Scientist: The surface this binder covers spans helices, loops and strands of a GNAT family N-acetyltransferase from Vibrionales.

The target is: MMEEYLELDMLTLESISKAAGFPIERDVYLASRAESIEQGLLFEYRRQDKLIGYVTLRDLGGGQWFVPMFVVHPNYRSKAAFLFLFRSIADQLKNNHSTVLVSNVLRLNELSVQFHKHLGFEVTRENHLGYEFTLDLTPEVKDKWSNFLGIQR

The starting 94-residue minibinder is: MKEKFSVEKVEKLLDEGDGEGAQKYLVEIAKQNAKDPKKLRKAPVAIAKMIQDNFPGLVPGPYTEEELKEAFKEMKESPSFKRFVEEFEKVLKE

The predicted pose of the binder on its target:
Amino acid sequence: MMEEYLELDMLTLESISKAAGFPIERDVYLASRAESIEQGLLFEYRRQDKLIGYVTLRDLGGGQWFVPMFVVHPNYRSKAAFLFLFRSIADQLKNNHSTVLVSNVLRLNELSVQFHKHLGFEVTRENHLGYEFTLDLTPEVKDKWSNFLGIQR
Amino acid sequence: MKEKFSVEKVEKLLDEGDGEGAQKYLVEIAKQNAKDPKKLRKAPVAIAKMIQDNFPGLVPGPYTEEELKEAFKEMKESPSFKRFVEEFEKVLKE
């Protein structure tokens, strides 16, 4: 349901978005979610019908992919939730020829920062806001991903 | 009464550090001027992409007015903002 995604966005991103000068605008967020769903590029994690988190992907072309949204309910931020959502990303990238993944991570999201570092991402831009992480999907990196995420090599 | 899209108005709002005002203006322009209901959604999607491209990681806490103005100056001058303007104008003309 489209309203569920907006409710989770408001719960997790509202204060951060206001601080960045672009508070959540309902029409913009709903339209963006609908577009990701129509493209088959929104992947959610639920427990007993409750939306716990979701990710979206954007195809930049030429084998490059971007993660615009990686959202997890604050009461359910766990290794299990991150593993599930990263596994969804990995499955999509495996099913499409992919060579680079880009993700943006807030400095205060230490669990996400640790996951990105363990997955082999490198910081390619940094400011007082956060990090841009970039991952070259080499065979060595894909092997490391498979071991960490439990995906067969 | 339809208001015509003005890139200069968006740029002025960004110069003032008013990202909320800029976003609301763009949404309202899209609502007033999209001729094809199917394309009405494309304008808000373009807005979302511009925001995503220009905010790599957010940090909690209010930014000063000066910090927001500097960030928006960088956004306004970026290739992604120029592509957004072209895409948004195309959606409005169809």

Colleague: All structures and binding effects here come from computation, not measurement. Each variant is built on and compared with the reference, the best design so far.

Scientist: Take P to L at position 60 in helix 3 and Y to Q at loop position 63. P60 touches target L108, and Y63 target A19, A20, H128 and L129. Is the effect on affinity positive, negative, or null?

Colleague: Positive, as predicted by the modelling, so this becomes the reference. L60 meets target G130 and E132, Q63 hydrogen-bonds to target H128, and binder V59 gains a backbone hydrogen bond to target N127. The segment may sit better, though neither substitution is isolated.

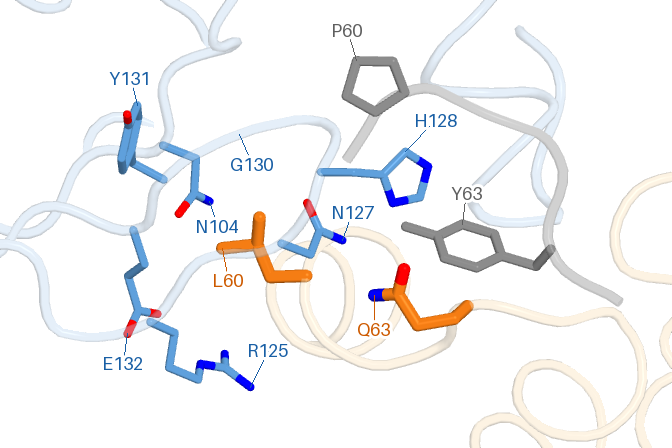
P to L at position 60 and Y to Q at position 63 near target H128, G130 and E132, with old side chains gray, new ones orange and target residues blue. Here and below, any dashes link polar atoms that lie close in one sampled model; the text follows the consensus of the predictions, so the two can differ.

Scientist: In helix 3, I51 touches target F22, and L58 target A20 and F22. Are I to A at position 51 and L to Y at position 58 likely to make the binder stickier?

Colleague: No, it's predicted to be far less sticky, so the reference stays. No reliable binding arrangement emerges. Shrinking one side chain while enlarging the other may spoil the hydrophobic fit.

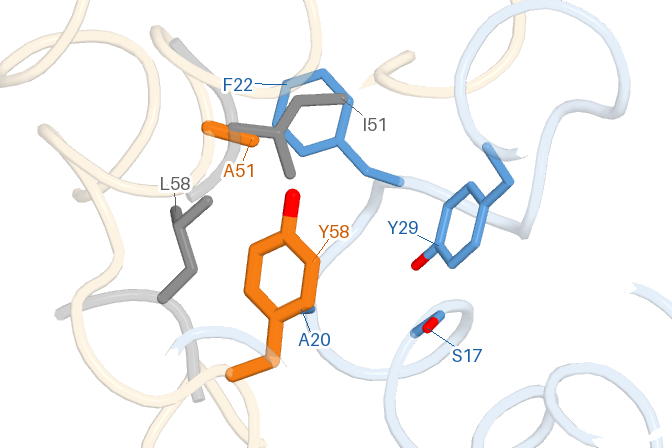
I to A at position 51 and L to Y at position 58, overlaid on the earlier pose near target A20 and F22.

Scientist: P44 in helix 3 rests against target V28 and A31. Does P to Y at position 44 help or harm?

Colleague: It helps predicted binding greatly and joins the reference. Y44 lies against target D27 and A31. A larger side chain may cover that helix better, and removing proline may steady the binder's own.

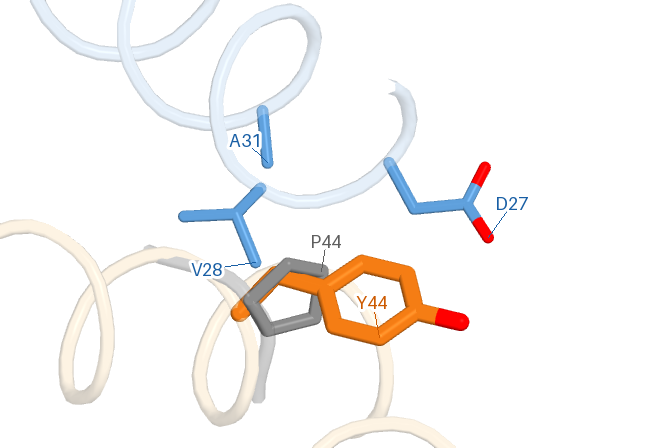
P to Y at position 44 beside target D27, V28 and A31.

Scientist: Helix 3 takes R to K at position 41, F to M at position 55 and G to N at position 57. R41 touches target A31 and A34 and pairs with target E35 and E38; F55 grazes target A20; G57 has no steady partner. What's the likely effect?

Colleague: No real predicted change, so the reference holds. K41 keeps only the salt bridge to target E38, M55 meets target A20, and N57 hydrogen-bonds to target R125. Gains and losses may cancel.

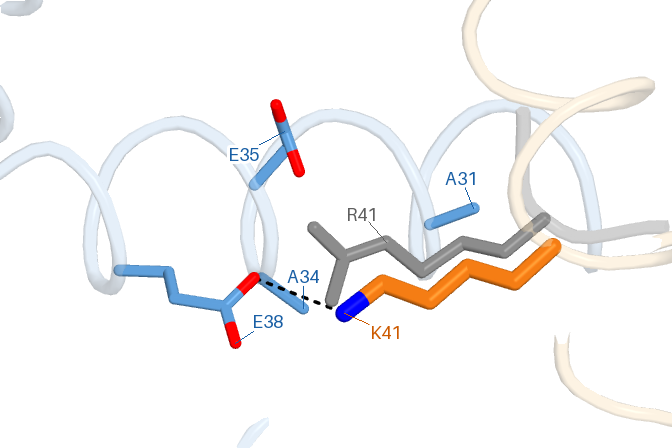
R to K at position 41 near target E35 and E38.

Scientist: In helix 2, G19 skims target G21 and F22, while E20 bonds backbone to backbone with target G21 and touches target P23. Are G to M at position 19 and E to Y at position 20 positive, negative, or null?

Colleague: Strongly negative for predicted affinity, so neither is kept. M19 reaches target F22 and Y20 target P23, but binder K31 loses its salt bridge to target D27, and binder F72 leaves target G21. Added bulk may crowd this target loop.

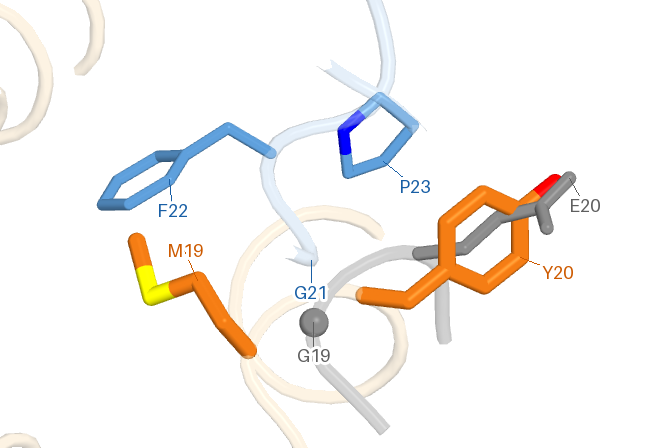
G to M at position 19 and E to Y at position 20 beside target G21, F22 and P23.

Scientist: Consider R to Q at position 41, D to P at position 53 and L to D at position 68. R41 pairs with target E35 and E38, D53 with target R58, and L68 in helix 4 touches target G21. Any stickier?

Colleague: No, less sticky in the prediction, and the reference stands. Q41 touches target A31, P53 only brushes target F66 and N104, and D68 has no steady partner. Lost salt bridges or proline distorting helix 3 could contribute.

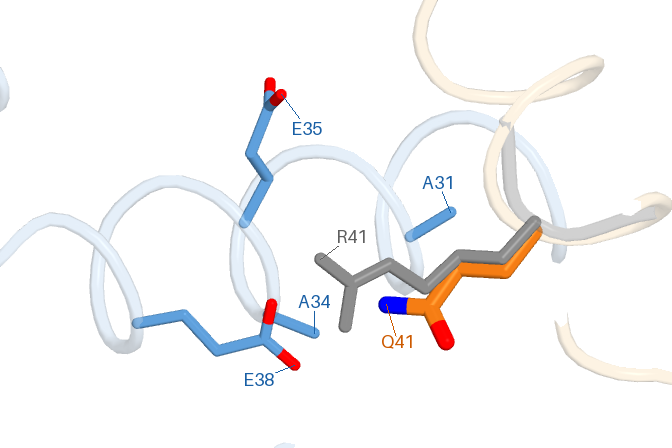
R to Q at position 41 near target A31, E35 and E38.

Scientist: Now Y to L at position 44, Q to E at position 52 and F to L at position 55, all in helix 3. Y44 touches target D27 and A31; Q52 hydrogen-bonds to target S32 and R58; F55 grazes target A20. Plainly, do they help or harm?

Colleague: Neither, really, as modelled, so the reference remains. L44 and L55 keep the same partners, while E52 forms salt bridges with target R33 and R58. Leucine may suffice at position 44, unless the new bridges mask a loss.

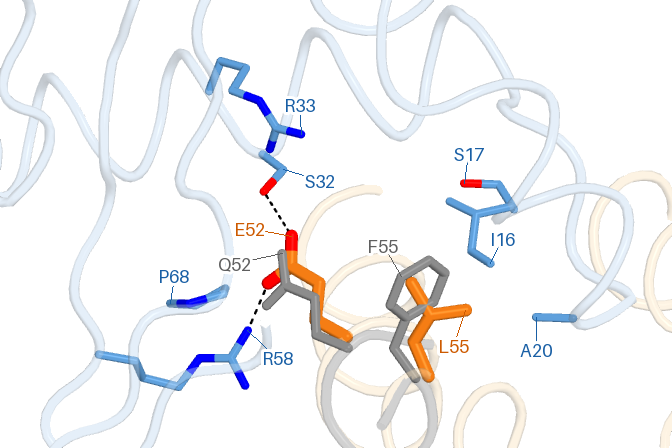
Q to E at position 52 and F to L at position 55 near target A20, R33 and R58.

Scientist: L14 in helix 1 hardly reaches target F22. What's the likely effect of L to F at position 14?

Colleague: No real change in computed binding, and it isn't kept. F14 does contact target F22, but other binder residues may already cover that ring adequately.

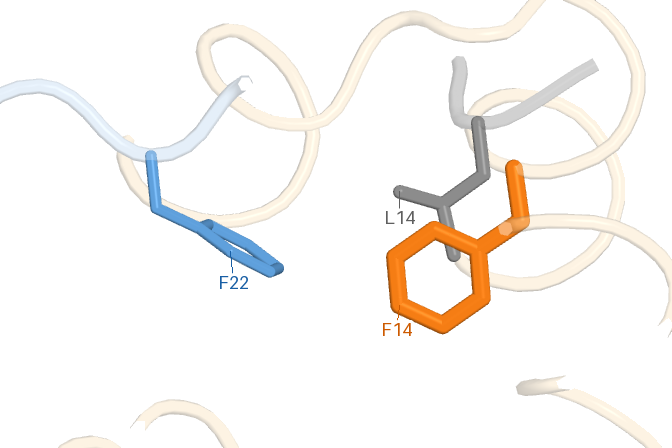
L to F at position 14 beside target F22.

Scientist: Combine L to F at position 14 with Q to E at position 52. Again, L14 skims target F22 and Q52 bonds to target S32 and R58. Positive, negative, or null?

Colleague: Essentially null for predicted affinity, leaving the reference unchanged. F14 meets target F22 and E52 pairs with target R33 and R58. Binder K31 loses its bridge to target D27, perhaps offsetting them.

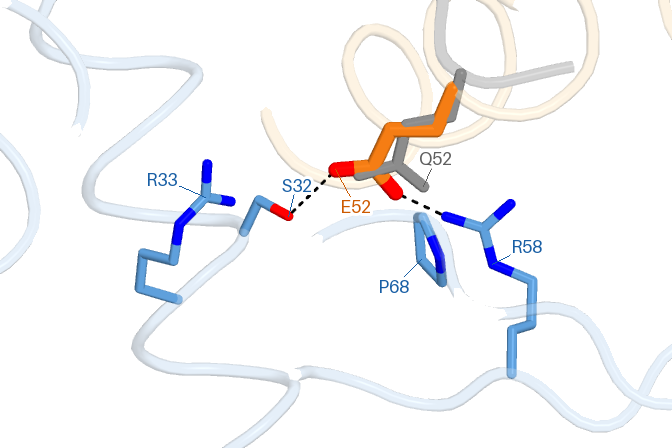
Q to E at position 52 among target S32, R33, R58 and P68.

Scientist: Q23 in helix 2 hydrogen-bonds to target P23's backbone and touches target E25; L60 currently has no steady partner. Do Q to R at position 23 and L to V at position 60 make it stickier?

Colleague: No, it's predicted to be much less sticky, so both are dropped. The binder can't be placed reliably, so contacts offer no explanation. Arginine might disrupt that backbone bond.

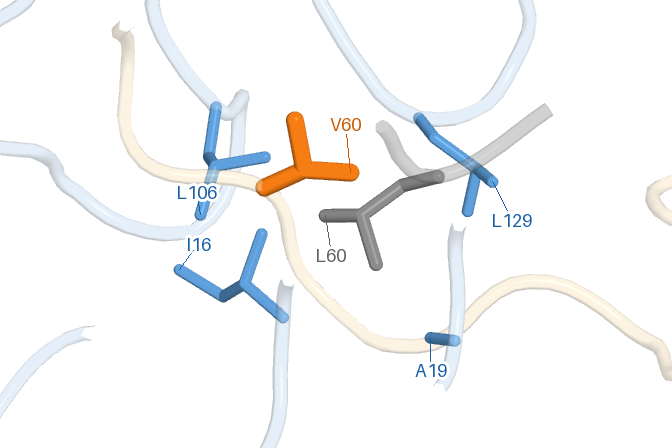
L to V at position 60, overlaid on the earlier pose near target I16, A19, L106 and L129.

Scientist: Take Q to E at position 52, F to M at position 55 and G to N at position 57. Q52 bonds to target S32 and R58, F55 grazes target A20, and G57 lacks a lasting contact. Help or harm?

Colleague: They help predicted binding, making a new reference. E52 pairs with target R33 and R58, M55 brushes target A20 and F22, and N57 bonds to target R125. Each appears earlier without a net gain, so the benefit may require combining them while retaining binder R41.

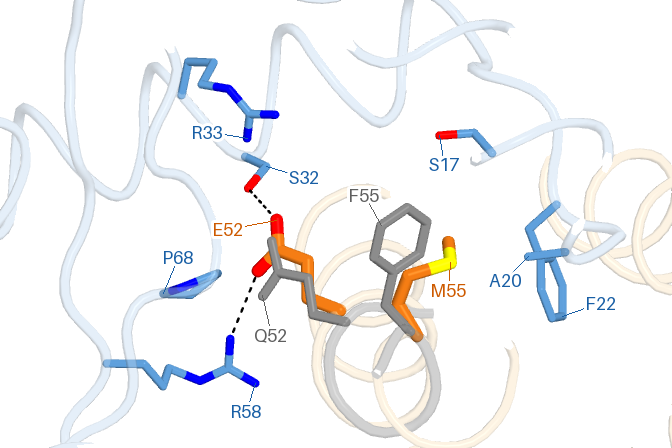
Q to E at position 52 and F to M at position 55 near target A20, F22, R33 and R58.

Scientist: Q23 bonds to target P23 and touches target F22 and E25. V59 in helix 3 touches target I16 and bonds to target N127. What should I expect from Q to A at position 23 and V to A at position 59?

Colleague: A predicted loss in binding, so neither stays. A59 keeps both contacts, while A23 retains its packing but loses the hydrogen bond. That loss, or reduced hydrophobic bulk, may be responsible.

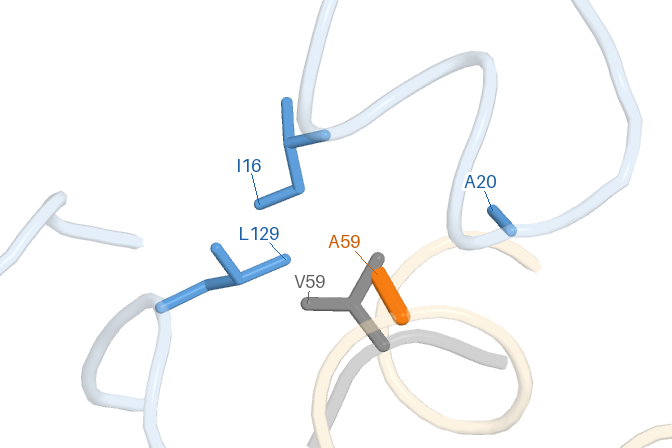
V to A at position 59 near target I16, A20 and L129.

Scientist: Loop residue P62 just reaches target N127. Is P to W at position 62 positive, negative, or null?

Colleague: About null in the prediction, so proline stays. W62 makes a backbone hydrogen bond to target N127 and lies against target H128 and L129. These added contacts don't explain the flat result.

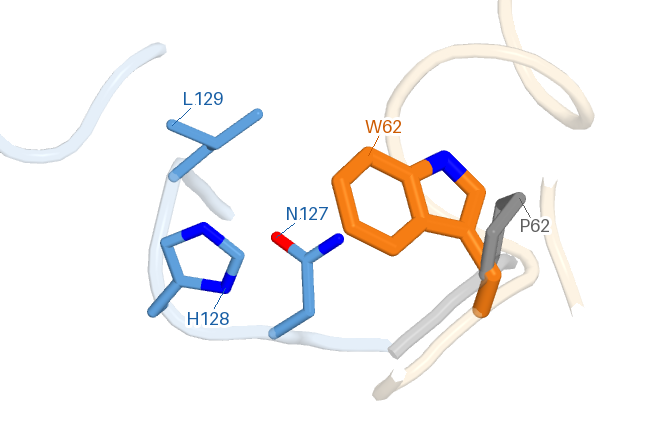
P to W at position 62 beside target N127, H128 and L129.

Scientist: K24 in helix 2 has no stable target contact. Is K to E at position 24 likely to add stickiness?

Colleague: No, predicted binding is about the same, and lysine stays. E24 also finds no steady partner, which may be why reversing the charge matters little.

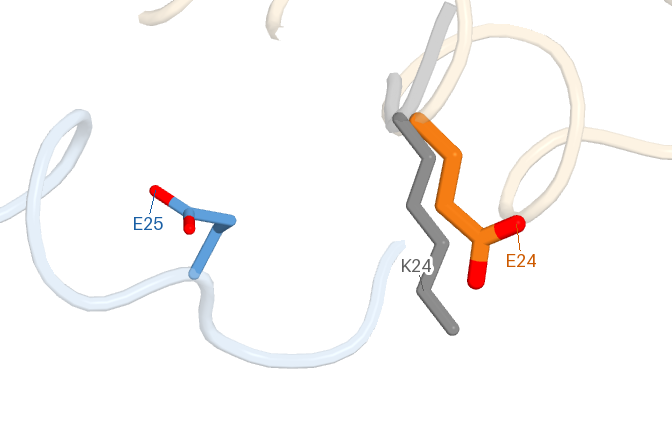
K to E at position 24 near target E25.

Scientist: Consider I to V at position 51, V to P at position 59 and P to A at position 62. I51 touches target F22, V59 holds target I16 and N127, and P62 skims target N127. Do they help or harm?

Colleague: They harm predicted binding and aren't kept. V51 still touches target F22 and A62 grazes target A19, but P59 loses both partners, and binder L60 leaves target N104, R125 and G130. Proline, rigid and lacking an amide hydrogen, may unseat this segment.

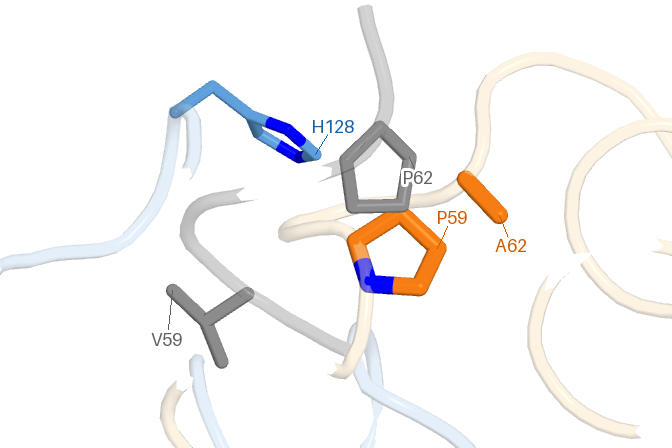
V to P at position 59 and P to A at position 62 near target H128, with the old binder overlaid on the new pose.

Scientist: Which design is best overall?

Colleague: The one carrying Y44, E52, M55, N57, L60 and Q63, with a confidently modelled interface and far better predicted binding than the start: MKEKFSVEKVEKLLDEGDGEGAQKYLVEIAKQNAKDPKKLRKAYVAIAKMIEDNMPNLVLGPQTEEELKEAFKEMKESPSFKRFVEEFEKVLKE

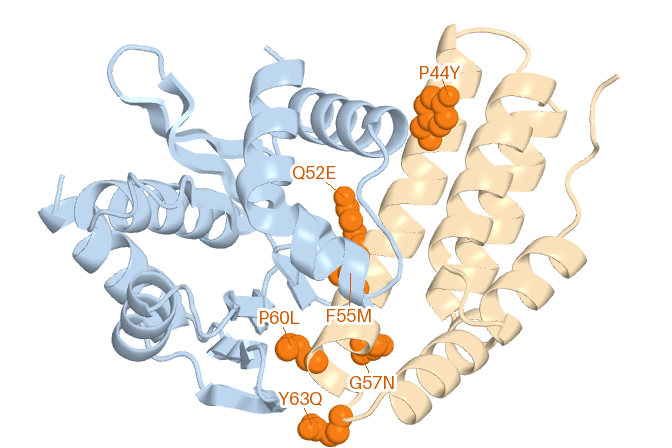
The final complex, with the target pale blue, the binder pale orange and changed side chains as orange spheres.

Scientist: What does this target want from a binder?

Colleague: The predictions favor tyrosine, or possibly leucine, at binder position 44 against target D27 and A31. They favor hydrophobic binder residues I51, L58, F72 and M75 around target F22, with binder V59 against target I16 and binder L60 along the target's strands.

They also favor complementary charges: binder R41 facing target E35 and E38, and binder E52 and D53 facing target R58, with E52 reaching target R33 too. Binder Q23 and N57 supply amides that hydrogen-bond to target P23 and R125, respectively.

The cautions are tentative, coming from combined substitutions. At binder positions, the predictions disfavor proline at 53 or 59, added bulk at 19 and 20, alanine at 51 alongside tyrosine at 58, and replacing Q23.